Substitutions in a minibinder against a heptose bisphosphate phosphatase

The target is D,D-heptose 1,7-bisphosphate phosphatase from the Parcubacteria group.

Target sequence: MTGDKKNRAVFFDRDGVIFAPVKKESSGKQFRETGATRAPYSIAEFLAAGGVMEGAEAVLRALRDRGFLTILATNQPDVGYGHLTREEWERIHAHATSLPFDDMFVCFHGRDDGCDCKKPRPGMLFEAAHKWSIDLTTSYFVGDTESDTGAAKAAGCKSILIDAWYNRDVLSDFKIPHLQDLVKIVR

Starting binder: MTDAEFNARLVELWVLMREVRERHGDEALAEPKRQMDAIMRAGEAALRRFEERIRRELLRILR

Predicted structure:
């Protein structure tokens, strides 16, 4: 087919972007390089951390109105690590599935499973690109950690970092202070 | 080659690698993964050098 029509997408991490992240308990500075935040392990933690980020639904709708696919791409190893049950994970994740995403890709693998999908590996982005005929080079990945910007780089898409106290040293193509500012970058 | 064309070829190779992994496991992908990583690091030059060999090997495994 000549002149292939390709979609553009905005990919989103869940925790730290769509969901308020849970701050890890203080165990000293030794955990700064391995991550200062985590996903919630329970509905109570989800709500206490702040739940769905302000403006998430409005941003997703705005991007879809501009013709972007909105796609969640998240590492969710905590069930396999034993931090919560699959049932509790599903109750928490339902708060994301209720938002107007066009699709979701979830990697349930742990750090030692050798998969191709866990960020910063690009497998979820390549899978989405295959499924939806996405030109990744005109697409964006919105994240809050180096795993997100690494996945974007590996997949050939642009990275947008939401500034946070725990990610000041993370490099990205764009940085924004709040999720709502995304509409100023993505055109 | 445009960035979009290069990326589309990466996606095609990745799909073949996924199919091999699903049917034959990660062990079947040792060399193709190394070559795919080289393509992602070095871009178009590595694509020309490795793409045809990777594709042929993956398709042979899938038969």
């Amino acid at each position: 087919m000549t002149g292939d029509k390709k979609n553009r997408a905005v990919f989103f991490d869940r925790d730290g972007v769509i969901f308020a992240p849970v701050k890890k308990e203080s165990s000293g500075k030794q955990f700064r390089e391995t991550g200062a935040t985590r996903a919630p392990y329970s509905i109570a933690e989800f709500l206490a951390a702040g739940g769905v980020m302000e403006g998430a639904e409005a941003v997703l709708r705005a991007l879809r109105d501009r013709g972007f696919l909105t796609i969640l791409a998240t590492n969710q190893p905590d069930v396999g690590y034993g931090h919560l049950t699959r049932e509790e994970w599903e109750r928490i994740h339902a708060h994301a599935t209720s938002l107007p995403f066009d699709d979701m890709f979830v990697c349930f693998h742990g750090r030692d499973d050798g998969c191709d999908c866990k960020k910063p590996r690009p497998g979820m982005l390549f899978e989405a690109a295959h499924k939806w005929s996405i030109d990744l080079t005109t697409s964006y990945f919105v994240g809050d950690t180096e795993s997100d910007t690494g996945a974007a780089k590996a997949a050939g898409c642009k990275s947008i970092l939401i500034d946070a106290w725990y990610n000041r040293d993370v490099l990205s193509d764009f940085k924004i202070p709040h999720l709502q500012d995304l509409v100023k970058i993505v055109r | 080659m445009t960035d979009a064309e290069f990326n589309a070829r990466l996606v095609e190779l990745w799909v073949l690698m996924r199919e091999v992994r699903e049917r034959h496991g990660d062990e079947a992908l040792a060399e193709p993964k190394r070559q795919m990583d080289a393509i992602m690091r070095a871009g178009e030059a590595a694509l020309r050098r490795f793409e045809e060999r990777i594709r042929r090997e993956l398709l042979r495994i899938l038969r």

All structures and outcomes here are computed predictions about the interface, not measurements.

What happens with phenylalanine in place of the binder's Trp14, which rests on the target's Gly123, Phe126 and Glu127, and arginine in place of Lys33, which pairs with the target's Asp116?

Prediction: Computed binding goes up, and this becomes the running best. Both positions keep their partners. The smaller ring may fit more easily, or arginine may reach the carboxylate better.

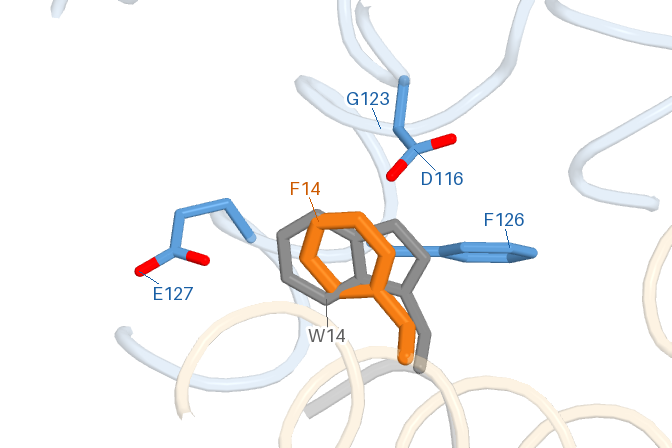
Phenylalanine replacing Trp14 near Gly123, Phe126 and Glu127, with the old side chain gray, the new orange and target residues blue. The close-ups each come from a single predicted structure, whose polar contacts are dashed; the text goes by what most predictions agree on, which may be fewer bonds.

Val15 touches the target's His130, and Arg21 forms a salt bridge with its Asp116. What about arginine in place of Val15 and lysine in place of Arg21?

Prediction: The modelled interface deteriorates sharply, leaving no reliable pose, and neither substitution is kept. Arginine may crowd His130, or the shorter lysine may bridge less well.

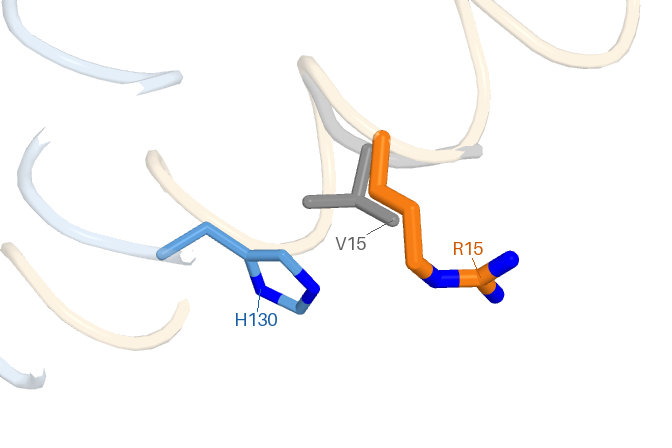
Arginine replacing Val15 beside the target's His130.

How does the binder fare with isoleucine in place of Val11, which lies against the target's Phe126 and His130, and alanine in place of Val15, also against His130?

Prediction: Computed binding goes far down, and the pair is dropped. The binder cannot be placed with confidence; perhaps this helical surface tolerates little change in side-chain size.

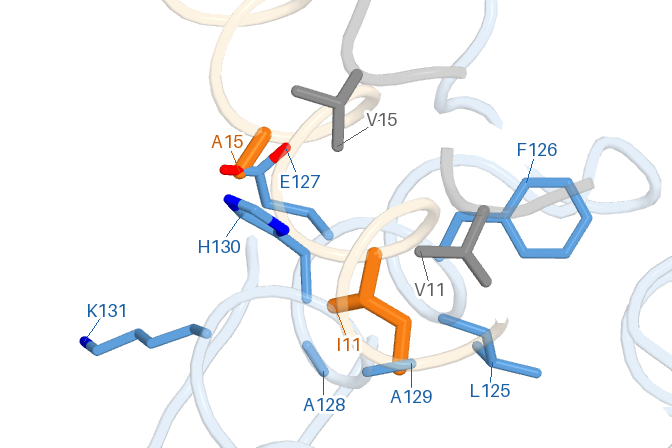
Isoleucine replacing Val11 and alanine replacing Val15, overlaid on the earlier pose near the target's Phe126, Ala129 and His130.

Next comes tyrosine in place of Phe14, on the target's Gly123, Phe126 and Glu127, with alanine in place of Met40, which meets its Pro122 and Phe126 from the second helix. What follows?

Prediction: Computed binding goes down, so the running best stands. Tyrosine keeps the ring's contacts and Val11 picks up the target's Ala129, but Ala40 loses its hold. That lost nonpolar packing is the likelier cost.

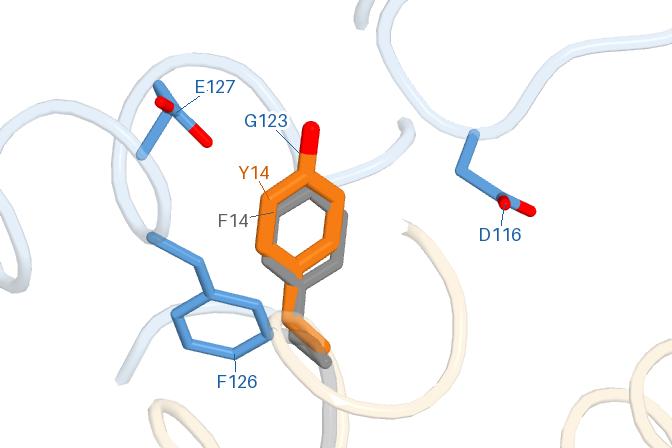
Tyrosine replacing Phe14 near the target's Gly123, Phe126 and Glu127.

Leu10, in the first helix, leans on the target's Phe126. What does tryptophan in place of Leu10 do?

Prediction: The modelled interface deteriorates badly, and leucine stays. No dependable pose emerges, probably because the double ring is too bulky here.

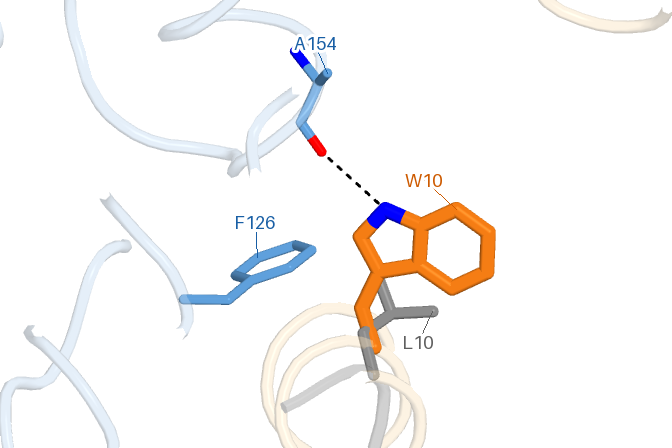
Tryptophan replacing Leu10 near the target's Phe126 and Ala154.

Phe14 and Met40 both touch the target's Phe126. What comes of tryptophan in place of Phe14 and glutamate in place of Met40?

Prediction: Computed binding goes steeply down, the pose becomes uncertain, and both are discarded. The starting binder accommodates tryptophan, so suspicion falls on a charge introduced beside nonpolar Pro122 and Phe126.

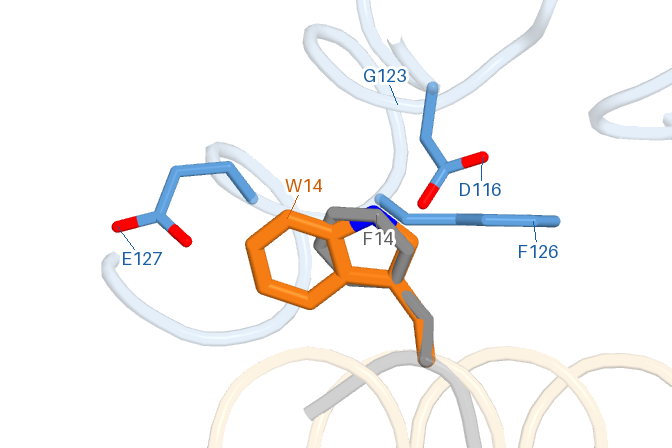
Tryptophan replacing Phe14 near the target's Gly123, Phe126 and Glu127.

What about threonine in place of Phe14, whose ring covers the target's Gly123, Phe126 and Glu127, plus lysine in place of Arg21, a partner of its Asp116?

Prediction: A large deterioration of the modelled interface rules out this pair, with no trustworthy pose. Threonine probably covers too little surface, although Lys21 appears in an earlier steep decline too and may contribute.

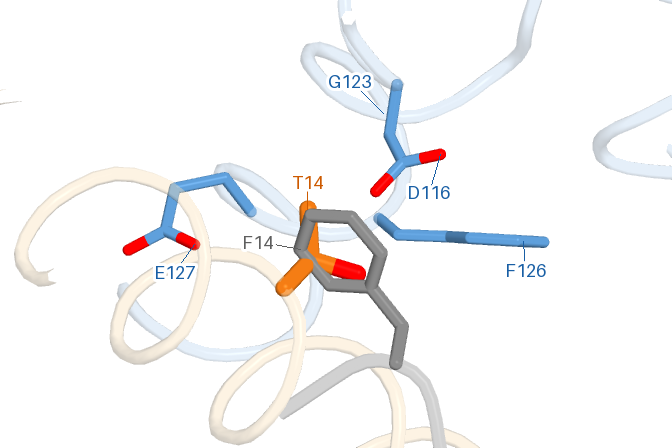
Threonine replacing Phe14, overlaid on the earlier pose near the target's Gly123, Phe126 and Glu127.

Ala4 grazes the target's Asp135 and Thr137, while Asp26 grazes its Gly114. What changes with threonine in place of each?

Prediction: Computed binding holds about level, and the running best remains. Thr4 hydrogen-bonds to both loop residues and packs against Asp135, while Thr26 makes no lasting contact. The binder's Arg33 now lies near the target's Arg121, and repulsion might offset the new bonds.

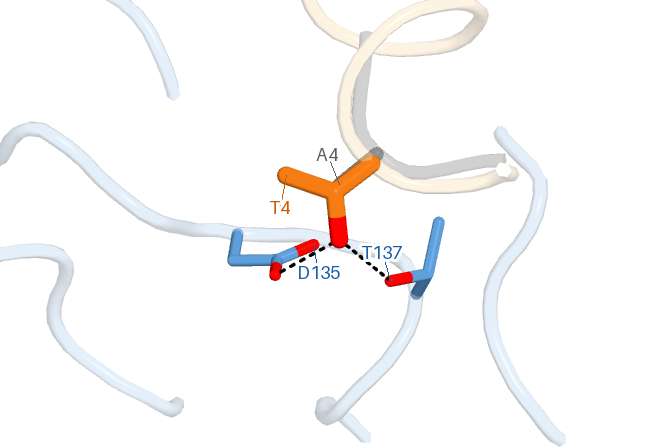
Threonine replacing Ala4 beside the target's Asp135 and Thr137.

What does serine in place of Ala4, by that same loop, do alongside asparagine in place of Ala42, which has no stable target contact?

Prediction: The modelled interface improves, and both carry forward. Ser4 hydrogen-bonds to the target's Asp135 and Thr137, a plausible benefit, while Asn42 stays uninvolved. Arg33 again approaches Arg121, so the contacts do not clearly explain the difference from the threonine step.

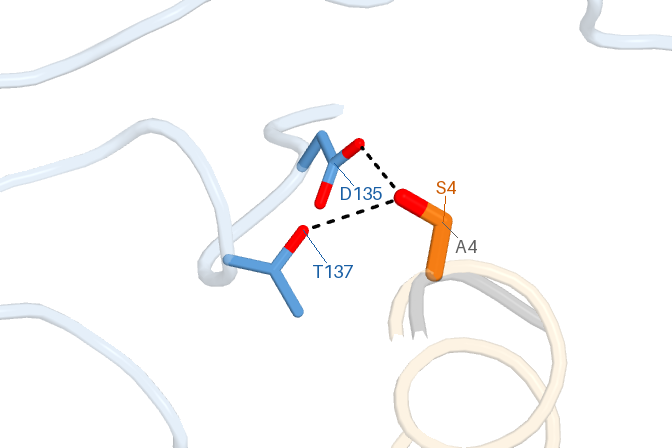
Serine replacing Ala4 beside the target's Asp135 and Thr137.

Arg18, in the first helix, forms a salt bridge with the target's Glu127. What is the effect of glutamine in place of Arg18?

Prediction: Down goes computed binding, by a wide margin, and arginine stays. No convincing pose remains, suggesting that a shorter, neutral amide cannot substitute for the charge pair.

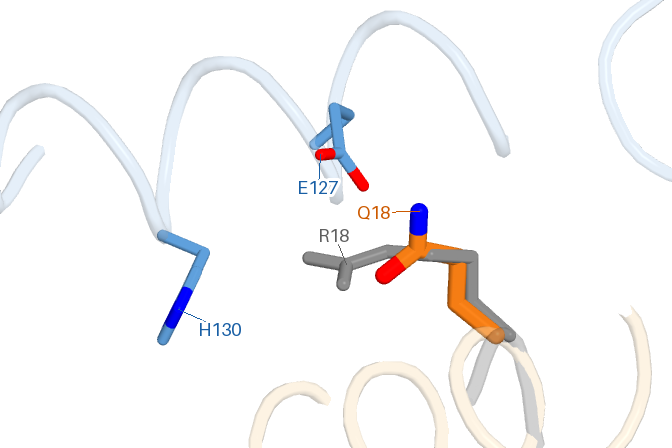
Glutamine replacing Arg18, overlaid on the earlier pose near the target's Glu127 and His130.

What happens with isoleucine in place of Met40, which currently rests against the target's Phe126?

Prediction: Computed binding goes up, giving a new running best. Ile40 packs against the target's Ala154 instead. Its branched, less flexible side chain may fit this nonpolar patch more snugly.

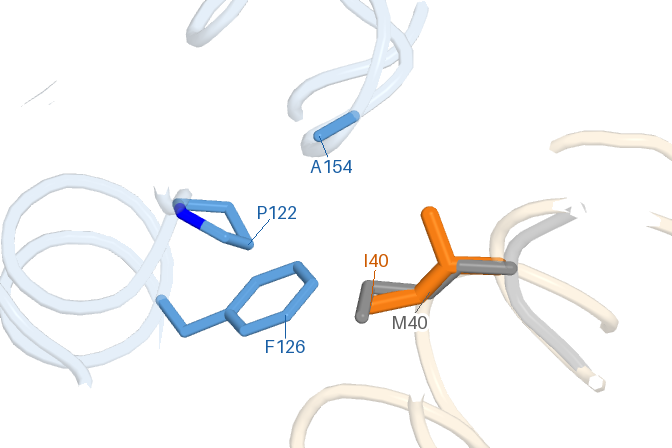
Isoleucine replacing Met40 near the target's Pro122, Phe126 and Ala154.

Arg63 ends the binder and makes no persistent contact with the target. What does alanine in place of Arg63 do?

Prediction: The modelled interface deteriorates, and the substitution is left behind. Ala63 likewise makes no lasting contact, and Arg18 adds packing against the target's Glu127. These contacts do not explain the decline.

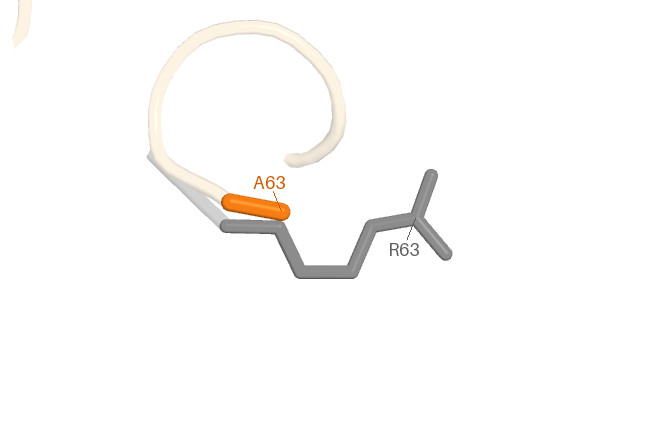
Alanine replacing Arg63, with no target residue close enough to draw.

Met17 brushes the target's Asp116, and Arg18 pairs with its Glu127. What follows from arginine in place of Met17 and glutamine in place of Arg18?

Prediction: Computed binding goes sharply down, and the running best is unchanged. Arg17 forms a salt bridge with Asp116 and Gln18 hydrogen-bonds to it, but the Glu127 bridge disappears, as does Ile40's contact with Ala154. Extra bonds to Asp116 apparently cannot compensate.

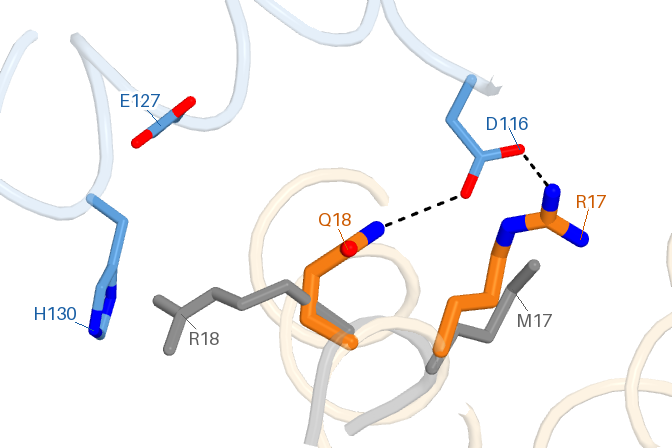
Arginine replacing Met17 and glutamine replacing Arg18 near the target's Asp116, Glu127 and His130.

And arginine in place of Met17, beside the target's Asp116, with valine in place of Leu29, which makes no regular target contact?

Prediction: The modelled interface improves, and both join the running best. Arg17 bridges to Asp116, Phe14 now touches that residue too, and Val29 stays clear. With Arg18 retained, the added charge pair probably helps, though valine's share is not isolated.

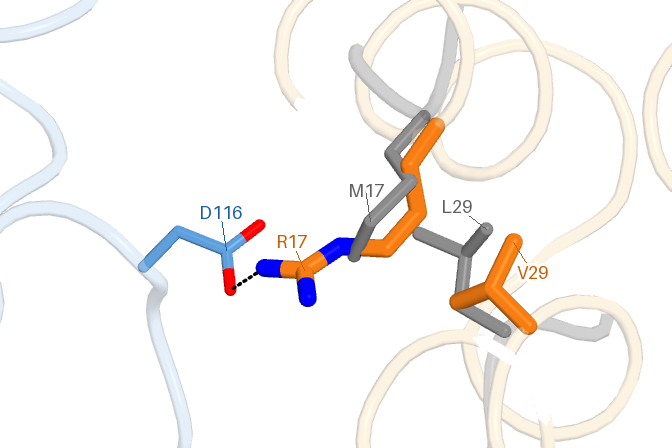
Arginine replacing Met17 and valine replacing Leu29, with the target's Asp116.

Asp3 rests on the target's Thr137, and Phe14 on its Asp116, Gly123, Phe126 and Glu127. What about asparagine in place of Asp3 and tyrosine in place of Phe14?

Prediction: Computed binding is essentially unchanged, and neither is adopted. Tyr14 keeps the ring's contacts and adds a hydrogen bond to Glu127, while Asn3 only skims Thr137. The effects may cancel, or both may be small.

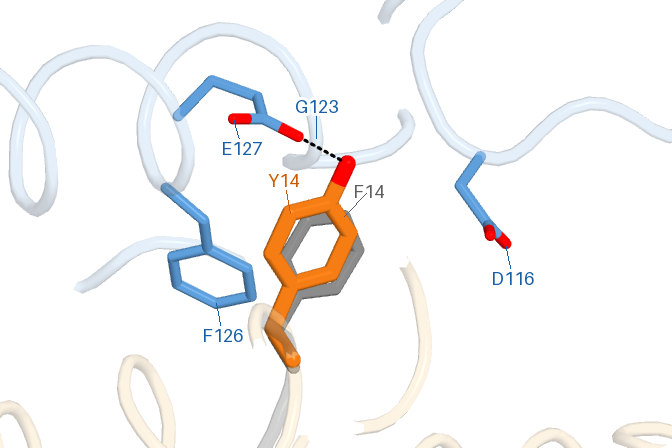
Tyrosine replacing Phe14 near the target's Asp116, Gly123, Phe126 and Glu127.

The best design overall carries Ser4, Phe14, Arg17, Val29, Arg33, Ile40 and Asn42. Its interface is confidently modelled, and its computed binding is far above the starting binder's.

Final binder: MTDSEFNARLVELFVLRREVRERHGDEAVAEPRRQMDAIIRNGEAALRRFEERIRRELLRILR

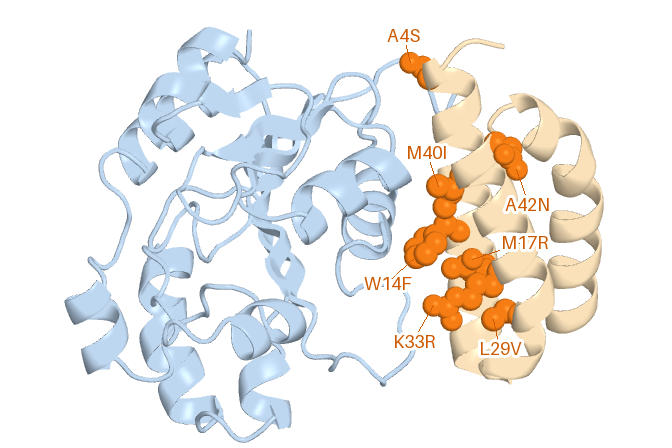
The final complex, with target pale blue, binder pale orange and side chains differing from the start as orange spheres.

What does this target want from a binder? The predictions favor nonpolar side chains along its helix bearing Phe126 and His130: leucine at binder position 10, valines at 11 and 15, and an aromatic ring at 14, with isoleucine at 40 against the target's Ala154. They favor arginine at 18 for the target's Glu127, and arginines at 17, 21 and 33 around its Asp116. At the polar edge, Ser4 hydrogen-bonds to the target's Asp135 and Thr137, and Asn7 to its Ala155 backbone.

They disfavor tryptophan at 10, glutamine at 18 and, for unclear reasons, alanine at 63. Evidence from paired substitutions also cautions against resizing the valines, threonine at 14, lysine at 21, and alanine or glutamate at 40.